# Tuning a helical minibinder against repressor protein CI

Target, repressor protein CI: MSDNSELNKKIFAKNLNYYMTTNNKTQSDLVTDLNLTASTVSDWANGKKYPRVDKMQLLADYFGILKSDLTEEHETSKMTDDIELQEYLEELKNRSELRMLFSLTKGATKEDVEKAVRIIEALKKDE

Starting binder, 78 residues: SGRREELKEEIREIAEVVKRLLRALGDEEAARMLERDKERWLRAVEDAEDEEEMEFNFEIFLDTARPRLKLAREKARQ

Modelled complex:
């Protein structure tokens, strides 16, 4: 009995969403391009189901990757530029005043956005 | 539940900030895709059966936003 079944679904879902994002594909694109049902793609992307081997190969071929790229957990330590963005997104999650500022100013000035980008750059330099 | 509405509001607020950053970096296509991501993951949190599922869907939304910002920054540095 696999006690890792739910973990494998979560790993696959994270990888599937990563490759859809980096290839600019939506779930609807997969439905159309691979002749899949919307419920199948949604269940995969939400970690509710795990594809059979033939579907795993179909997805790997579609993205031009290996099946292991979909099934194995990716180490976040090899993505150093992701660490900076992870910290920025966690800061946004934890700092309601920053979210409020950007949300309430609606047409945030170019200067406000450049300031936010400079904050990200400063965090990157100070590692 | 109260957690469900919290996570949905967090998705909305984070998406707004990320879209502004993507547009400032010159990547309008990524901003449009992030808007689609937001709508998809709001629906996923709404339809989630328990808090563990809500949190997982929120985590995926964040994991989707991160590579869009990375790619947009790389393009802007070219």
């Amino acid at each position: 009995m696999s006690d890792n079944s739910e973990l494998n679904k979560k790993i696959f879902a994270k990888n599937l969403n990563y490759y859809m994002t980096t290839n600019n594909k939506t779930q609807s694109d997969l439905v159309t391009d691979l002749n899949l049902t919307a419920s199948t793609v949604s269940d995969w992307a939400n970690g509710k189901k795990y594809p059979r081997v033939d579907k795993m190969q179909l997805l790997a071929d579609y993205f031009g990757i290996l099946k292991s790229d979909l099934t194995e957990e990716h180490e976040t330590s090899k993505m150093t530029d992701d660490i900076e963005l992870q910290e920025y997104l966690e800061e946004l999650k934890n700092r309601s005043e920053l979210r409020m500022l950007f949300s309430l100013t609606k047409g945030a000035t170019k200067e406000d956005v450049e300031k936010a980008v400079r904050i990200i750059e400063a965090l990157k330099k100070d590692e | 539940s109260g957690r469900r509405e919290e996570l949905k509001e967090e998705i909305r607020e984070i998406a707004e900030v990320v879209k502004r950053l993507l547009r400032a970096l010159g990547d309008e296509e990524a901003a449009r895709m992030l808007e689609r991501d937001k709508e998809r993951w709001l629906r996923a949190v709404e339809d989630a059966e328990d808090e563990e599922e809500m949190e997982f869907n929120f985590e995926i939304f964040l994991d989707t936003a991160r590579p869009r910002l990375k790619l947009a920054r790389e393009k802007a540095r070219q």

The site is mostly helical. Binder helices 2 and 3 cover the target's K10 to Q27 stretch, along with N46 and K48. Helix 1 and part of helix 3 reach a second target patch that includes L85, Y88, L89, L92, R99 and F102.

Every structure and binding effect here is computed, not measured. Each trial modifies the best design so far, called the parent, and its substitutions carry forward only if the variant comes out ahead.

## Trial 1

V17->A + A24->E + R73->E leaves predicted affinity about level. E73 forms a salt bridge with target K115, but the smaller A17 gives up target L92 and F102, and E24 finds no lasting partner. Gains and losses may cancel as the pose shifts.

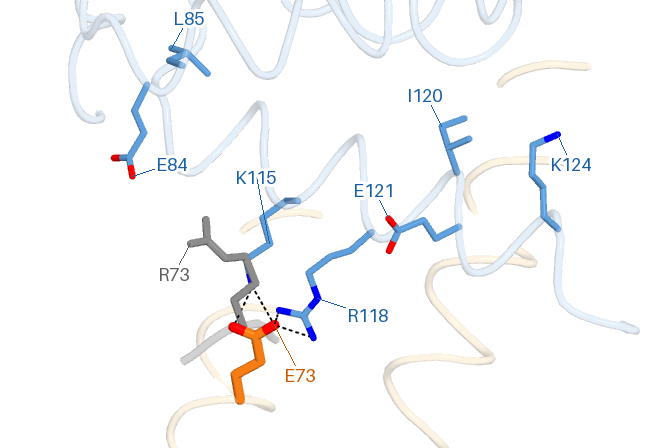
R73->E near target E84, L85 and K115, with the old side chain gray, the new one orange and target residues blue. Only one of the repeated predictions is pictured each time, with dashes for its possible hydrogen bonds; the text follows the consensus of the predictions, so the two can differ.

## Trial 2

R40->Q + L62->F comes out ahead in the prediction and becomes the parent. On helix 3, L62 has no stable contact, whereas F62 lies against target L89, E90 and K93. Q40 keeps the contact with target Q27. The ring's greater reach is a plausible cause, though neither substitution is tested alone.

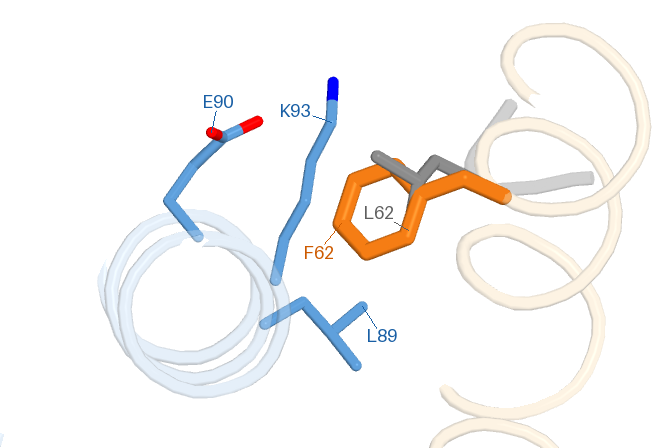
L62->F beside target L89, E90 and K93.

## Trial 3

With E13->D + E16->W, predicted affinity falls. Aspartate keeps the charge but is one carbon shorter, and the salt bridge to target R99 disappears. W16 finds no partner, the pose moves, and binder R20 loses its hydrogen bonds to the target backbone.

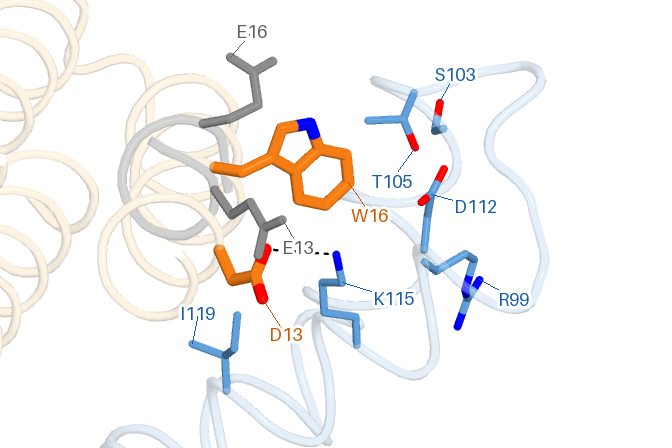
E13->D + E16->W near target R99 and S103.

## Trial 4

E16->Y + W41->Q + R66->W is far inferior by the score. In the parent, W41 rests on target N46, while R66 contacts target M79 and L89 and pairs with E90. The variant cannot be placed reliably, so the damage cannot be traced to one substitution.

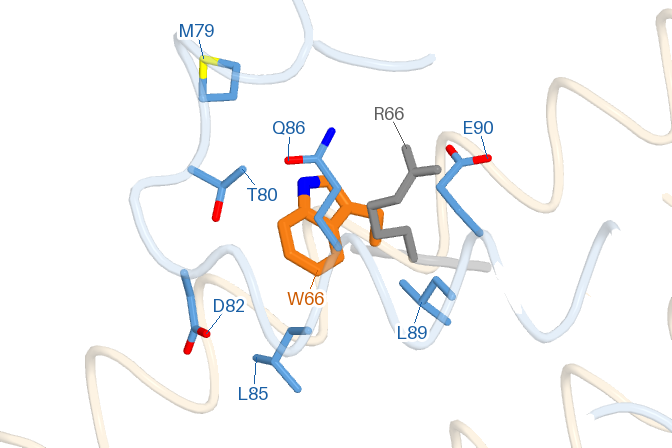
R66->W with target M79, L89 and E90.

## Trial 5

Predicted affinity rises with R20->A + K70->R, and both are kept. K70 only leans on target D82, but R70 forms a salt bridge with it and hydrogen-bonds to target Y18. Arginine's broad guanidinium group suits such shared contacts, which may outweigh losing R20's bonds to the backbone of target S103 and T105.

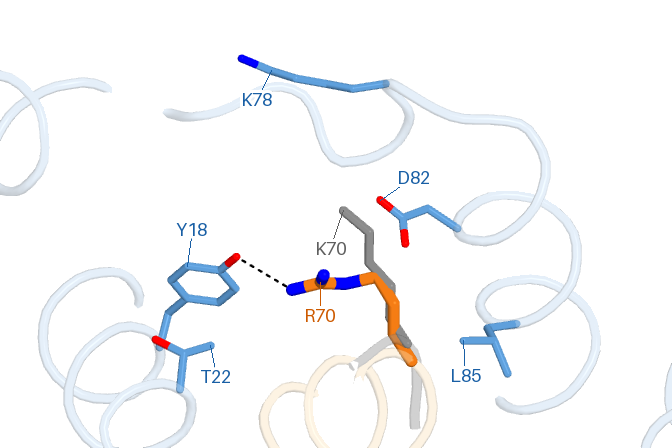
K70->R beside target Y18 and D82.

## Trial 6

E13->M comes out behind in the prediction. Methionine still lies against target R99 but cannot form glutamate's salt bridge. This suggests that the charge matters in this parent, although binder V17, R73 and A76 also lose contacts.

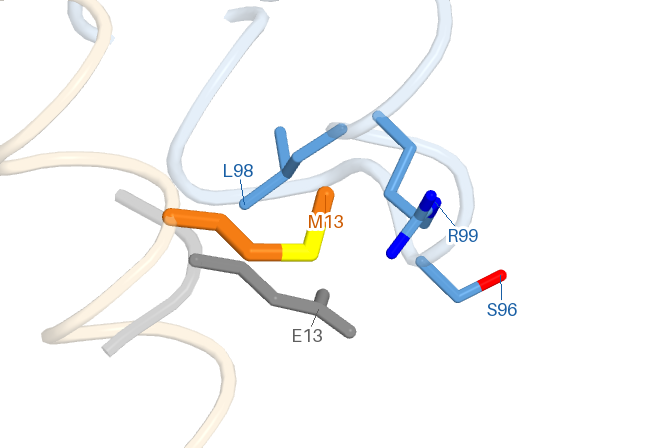
E13->M near target S96, L98 and R99.

## Trial 7

E13->P + R36->E is inferior by the score. P13 loses the bridge to target R99, while position 36 grazes target T26 as before. Proline lacks the backbone NH that a helix uses, so distortion of helix 1 could explain the shifted pose and the packing lost by binder V17 and L21.

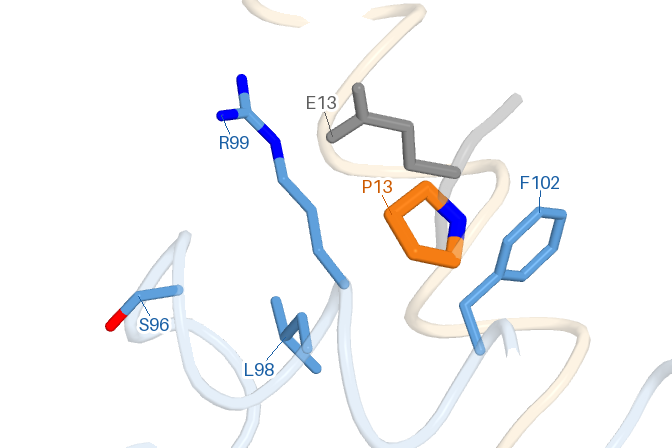
E13->P near target L98, R99 and F102.

## Trial 8

L69->V scores about the same as the parent. The shorter side chain keeps target L85 and lets go of L89, so that second contact appears to contribute little.

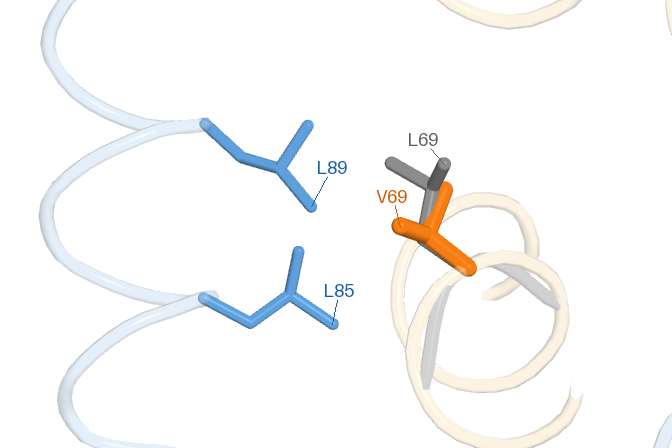
L69->V beside target L85 and L89.

## Trial 9

R66->F makes little difference to predicted affinity. The ring retains arginine's contacts with target Q86 and L89 and adds L85. Losses at binder L21, R73 and A76 may offset the extra packing.

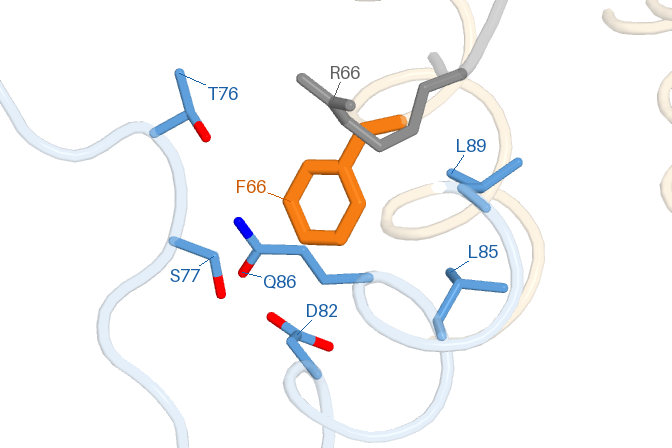
R66->F among target L85, Q86 and L89.

## Trial 10

L21->R is superior by the score and carries forward. This helix 1 position trades packing against target Y88 and V113 for a hydrogen bond to the backbone of target G107, something leucine's side chain cannot offer. Binder I14, V17 and A20 also gain contacts, so a better-seated helix may compensate for losses along helix 3.

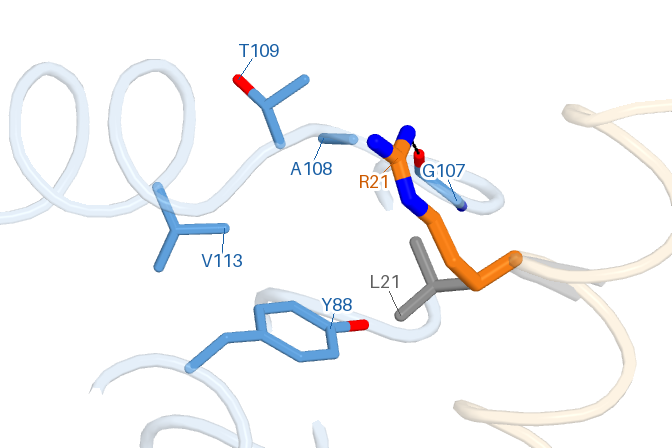
L21->R with target Y88, G107 and V113.

## Trial 11

Predicted affinity falls with D63->F. A salt bridge to target K14 gives way to packing against K14 and M79. The binder also shifts, and its I14 and V17 come away from target R99. Either the lost charge pair or the movement could be responsible.

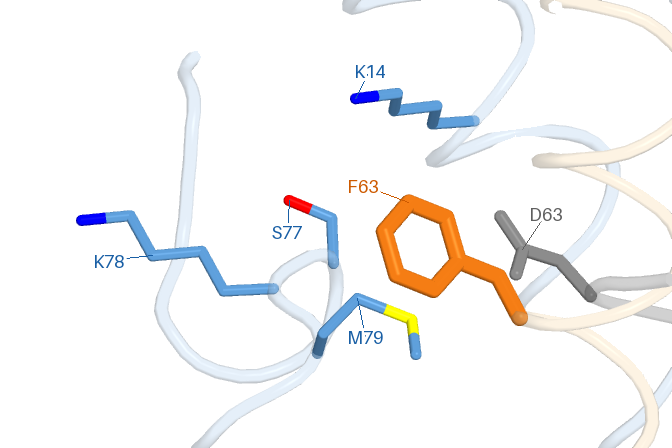
D63->F near target K14 and M79.

## Trial 12

N57->A + D63->F + P67->T comes out ahead in the prediction and is the new parent. F63 now sits against target Y18 and S77, T67 keeps proline's contacts with target Y18 and T21, and A57 drops a faint contact with target N46. In the shifted pose, binder W41 gains target A45 and binder F62 gains target L85, while helix 1 loses packing on target R99 and F102.

Since D63->F alone is unfavorable, its companions evidently matter. Removing proline from helix 3 may let the ring settle differently, but a role for A57 cannot be excluded.

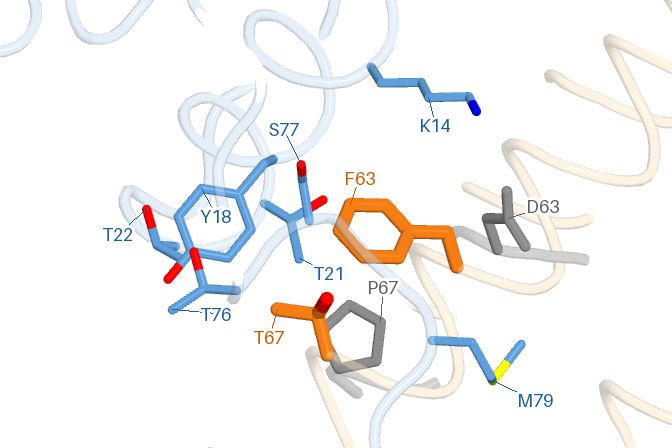
P67->T + D63->F with target Y18, T21 and S77.

## Trial 13

R21->K + L69->W ties roughly with the parent by the score. By now R21 only brushes target Y88, and neither K21 nor either residue at 69 holds a contact, which probably explains the tolerance. Binder F63 moves from target Y18 and S77 to M79 at no evident net cost.

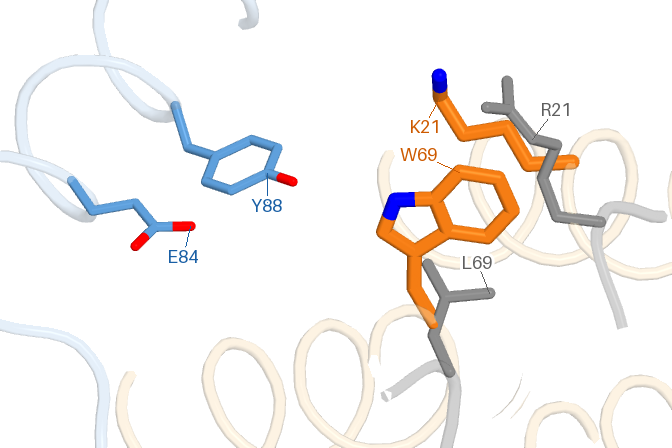
R21->K + L69->W with target E84 and Y88.

## Trial 14

With V17->I, predicted affinity holds steady. Valine skims target R95, while the larger isoleucine rests on target Y88. The added contact brings no clear benefit, and V17 stays.

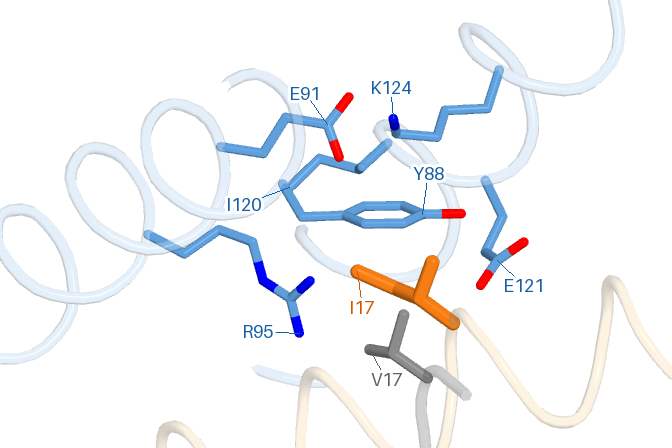
V17->I near target Y88 and R95.

## Trial 15

Predicted affinity falls sharply with E10->T + R68->Q. Binder position 10 is marginal to the interface before and after. Q68 still touches target T21 but loses arginine's hydrogen bond to target N24, and binder W41 and F56 lose target N17 and K14, respectively. Arginine's reach may help secure this patch, though its effect is not isolated.

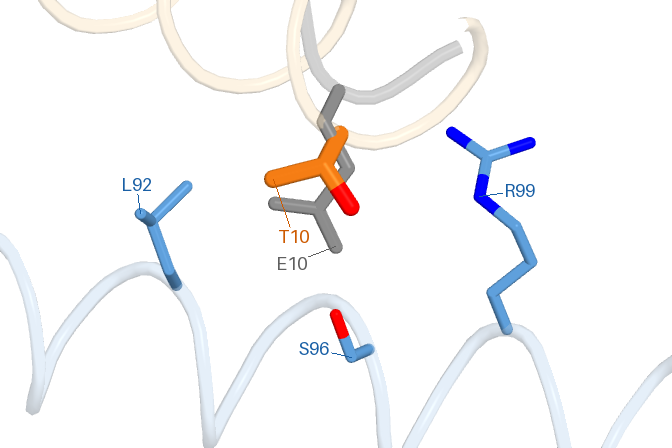
E10->T near target L92, S96 and R99.

## Trial 16

V17->I + T64->I + R68->H comes out far behind in the prediction, with no dependable binding pose. V17->I is neutral alone, which points toward the other two. In the parent, T64 and R68 both touch target T21. Isoleucine may crowd that spot, and histidine may be too short to bond to target N24.

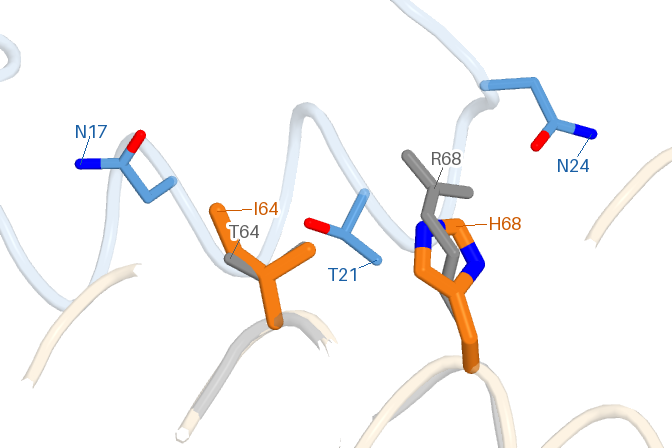
R68->H + T64->I laid onto the parent's pose, near target N17, T21 and N24.

## Trial 17

E29->R + W41->Y is markedly inferior by the score. Tryptophan spreads across target N17, A45 and N46, whereas tyrosine offers a hydrogen bond to N17. R29 settles on target N24, while binder R68 loses its bond there and binder T64 leaves target T21. Both the smaller ring and competition for N24 are plausible causes.

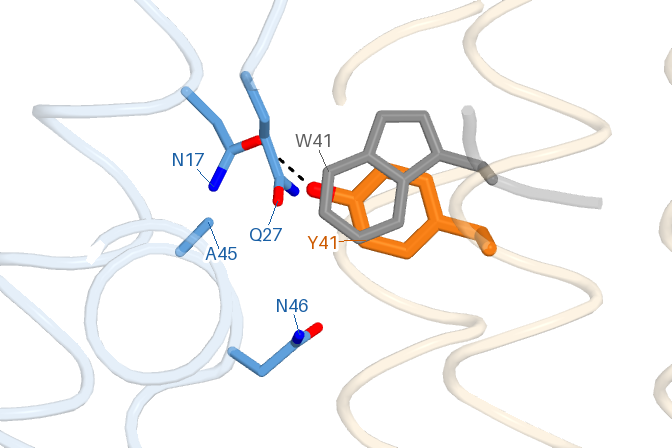
W41->Y among target N17, A45 and N46.

## Trial 18

With W41->L + F56->E + R66->N, predicted affinity falls steeply. No trustworthy pose emerges, so only the parent offers clues. Its W41 and F56 together cover target K10, A13, K14, N17, A45 and N46, and its R66 hydrogen-bonds to target T80. Losing both rings probably removes packing that glutamate cannot replace, even near lysines.

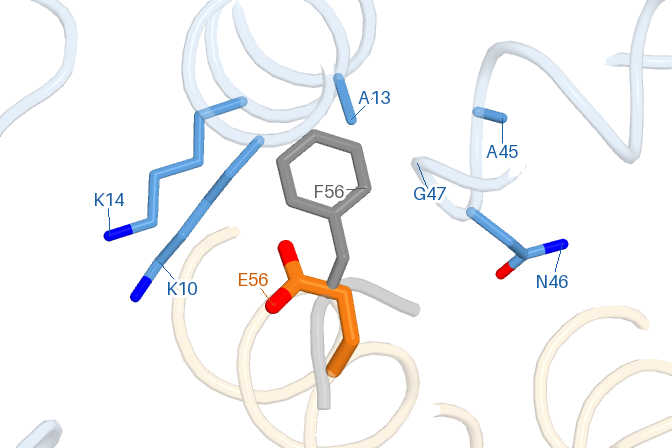
F56->E with target K10, A13, K14 and N46.

## Trial 19

E59->R + L69->F + R73->D comes out about even in the prediction, so the parent stands. Unlike E59, R59 engages the target, lying on M79 and L85 and pairing with D82. Binder positions 69 and 73 remain unengaged. Binder F56 loses target K14, which may cancel the gain.

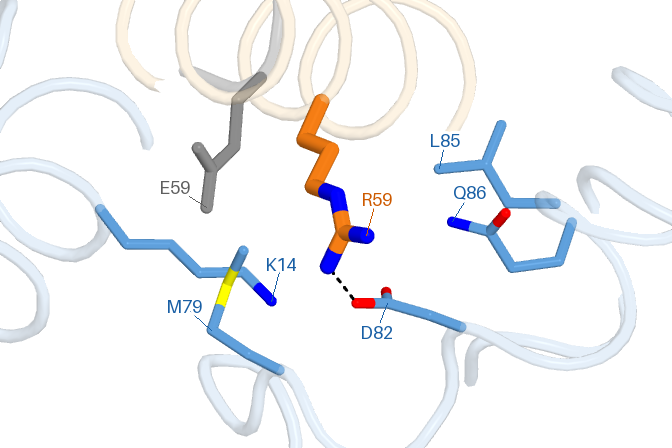
E59->R beside target M79, D82 and L85.

## What the predictions favor

The best design comes from trial 12. It is far superior to the start by the score and has a confidently predicted interface. It carries R20->A + L21->R + R40->Q + N57->A + L62->F + D63->F + P67->T + K70->R.

Final sequence: SGRREELKEEIREIAEVVKARLRALGDEEAARMLERDKEQWLRAVEDAEDEEEMEFAFEIFFFTARTRLRLAREKARQ

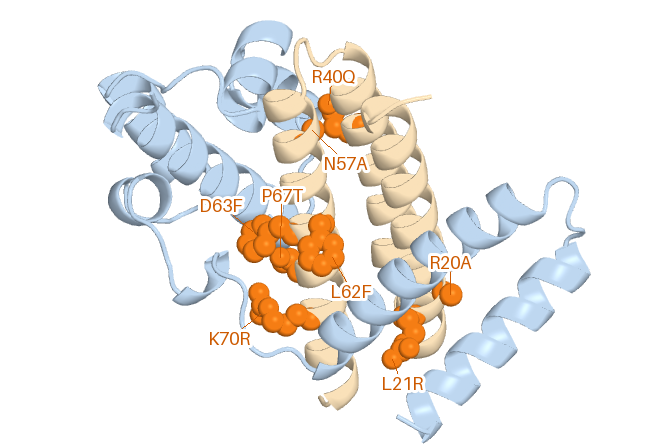
The final complex, with the target pale blue, the binder pale orange and side chains changed from the start as orange spheres.

The predictions favor large aromatic side chains on binder helices 2 and 3. W41 covers target N17, A45 and N46, and F56 lies across target K10, A13 and K14, where the lysine stems offer nonpolar surface. F62 meets target L85, and F63 meets target Y18 and S77, though F63 is favored only alongside A57 and T67.

Around these rings, the modelled interface uses compact T64 and T67 against target T21, a long hydrogen-bond donor at R68 for target N24, and acidic E52 and E53 opposite target K10 and K48. Those two acids are never varied, so their value is inferred from contacts alone. On helix 1, glutamate at 13 outscores every variant replacing it, all tested while it pairs with target R99.

Binder position 69 tolerates several hydrophobic side chains, and extra contacts from 17 or 59 bring no clear predicted gain. Above all, the predictions argue against replacing W41, F56 or R68: every large drop involves at least one of them, although always together with other substitutions.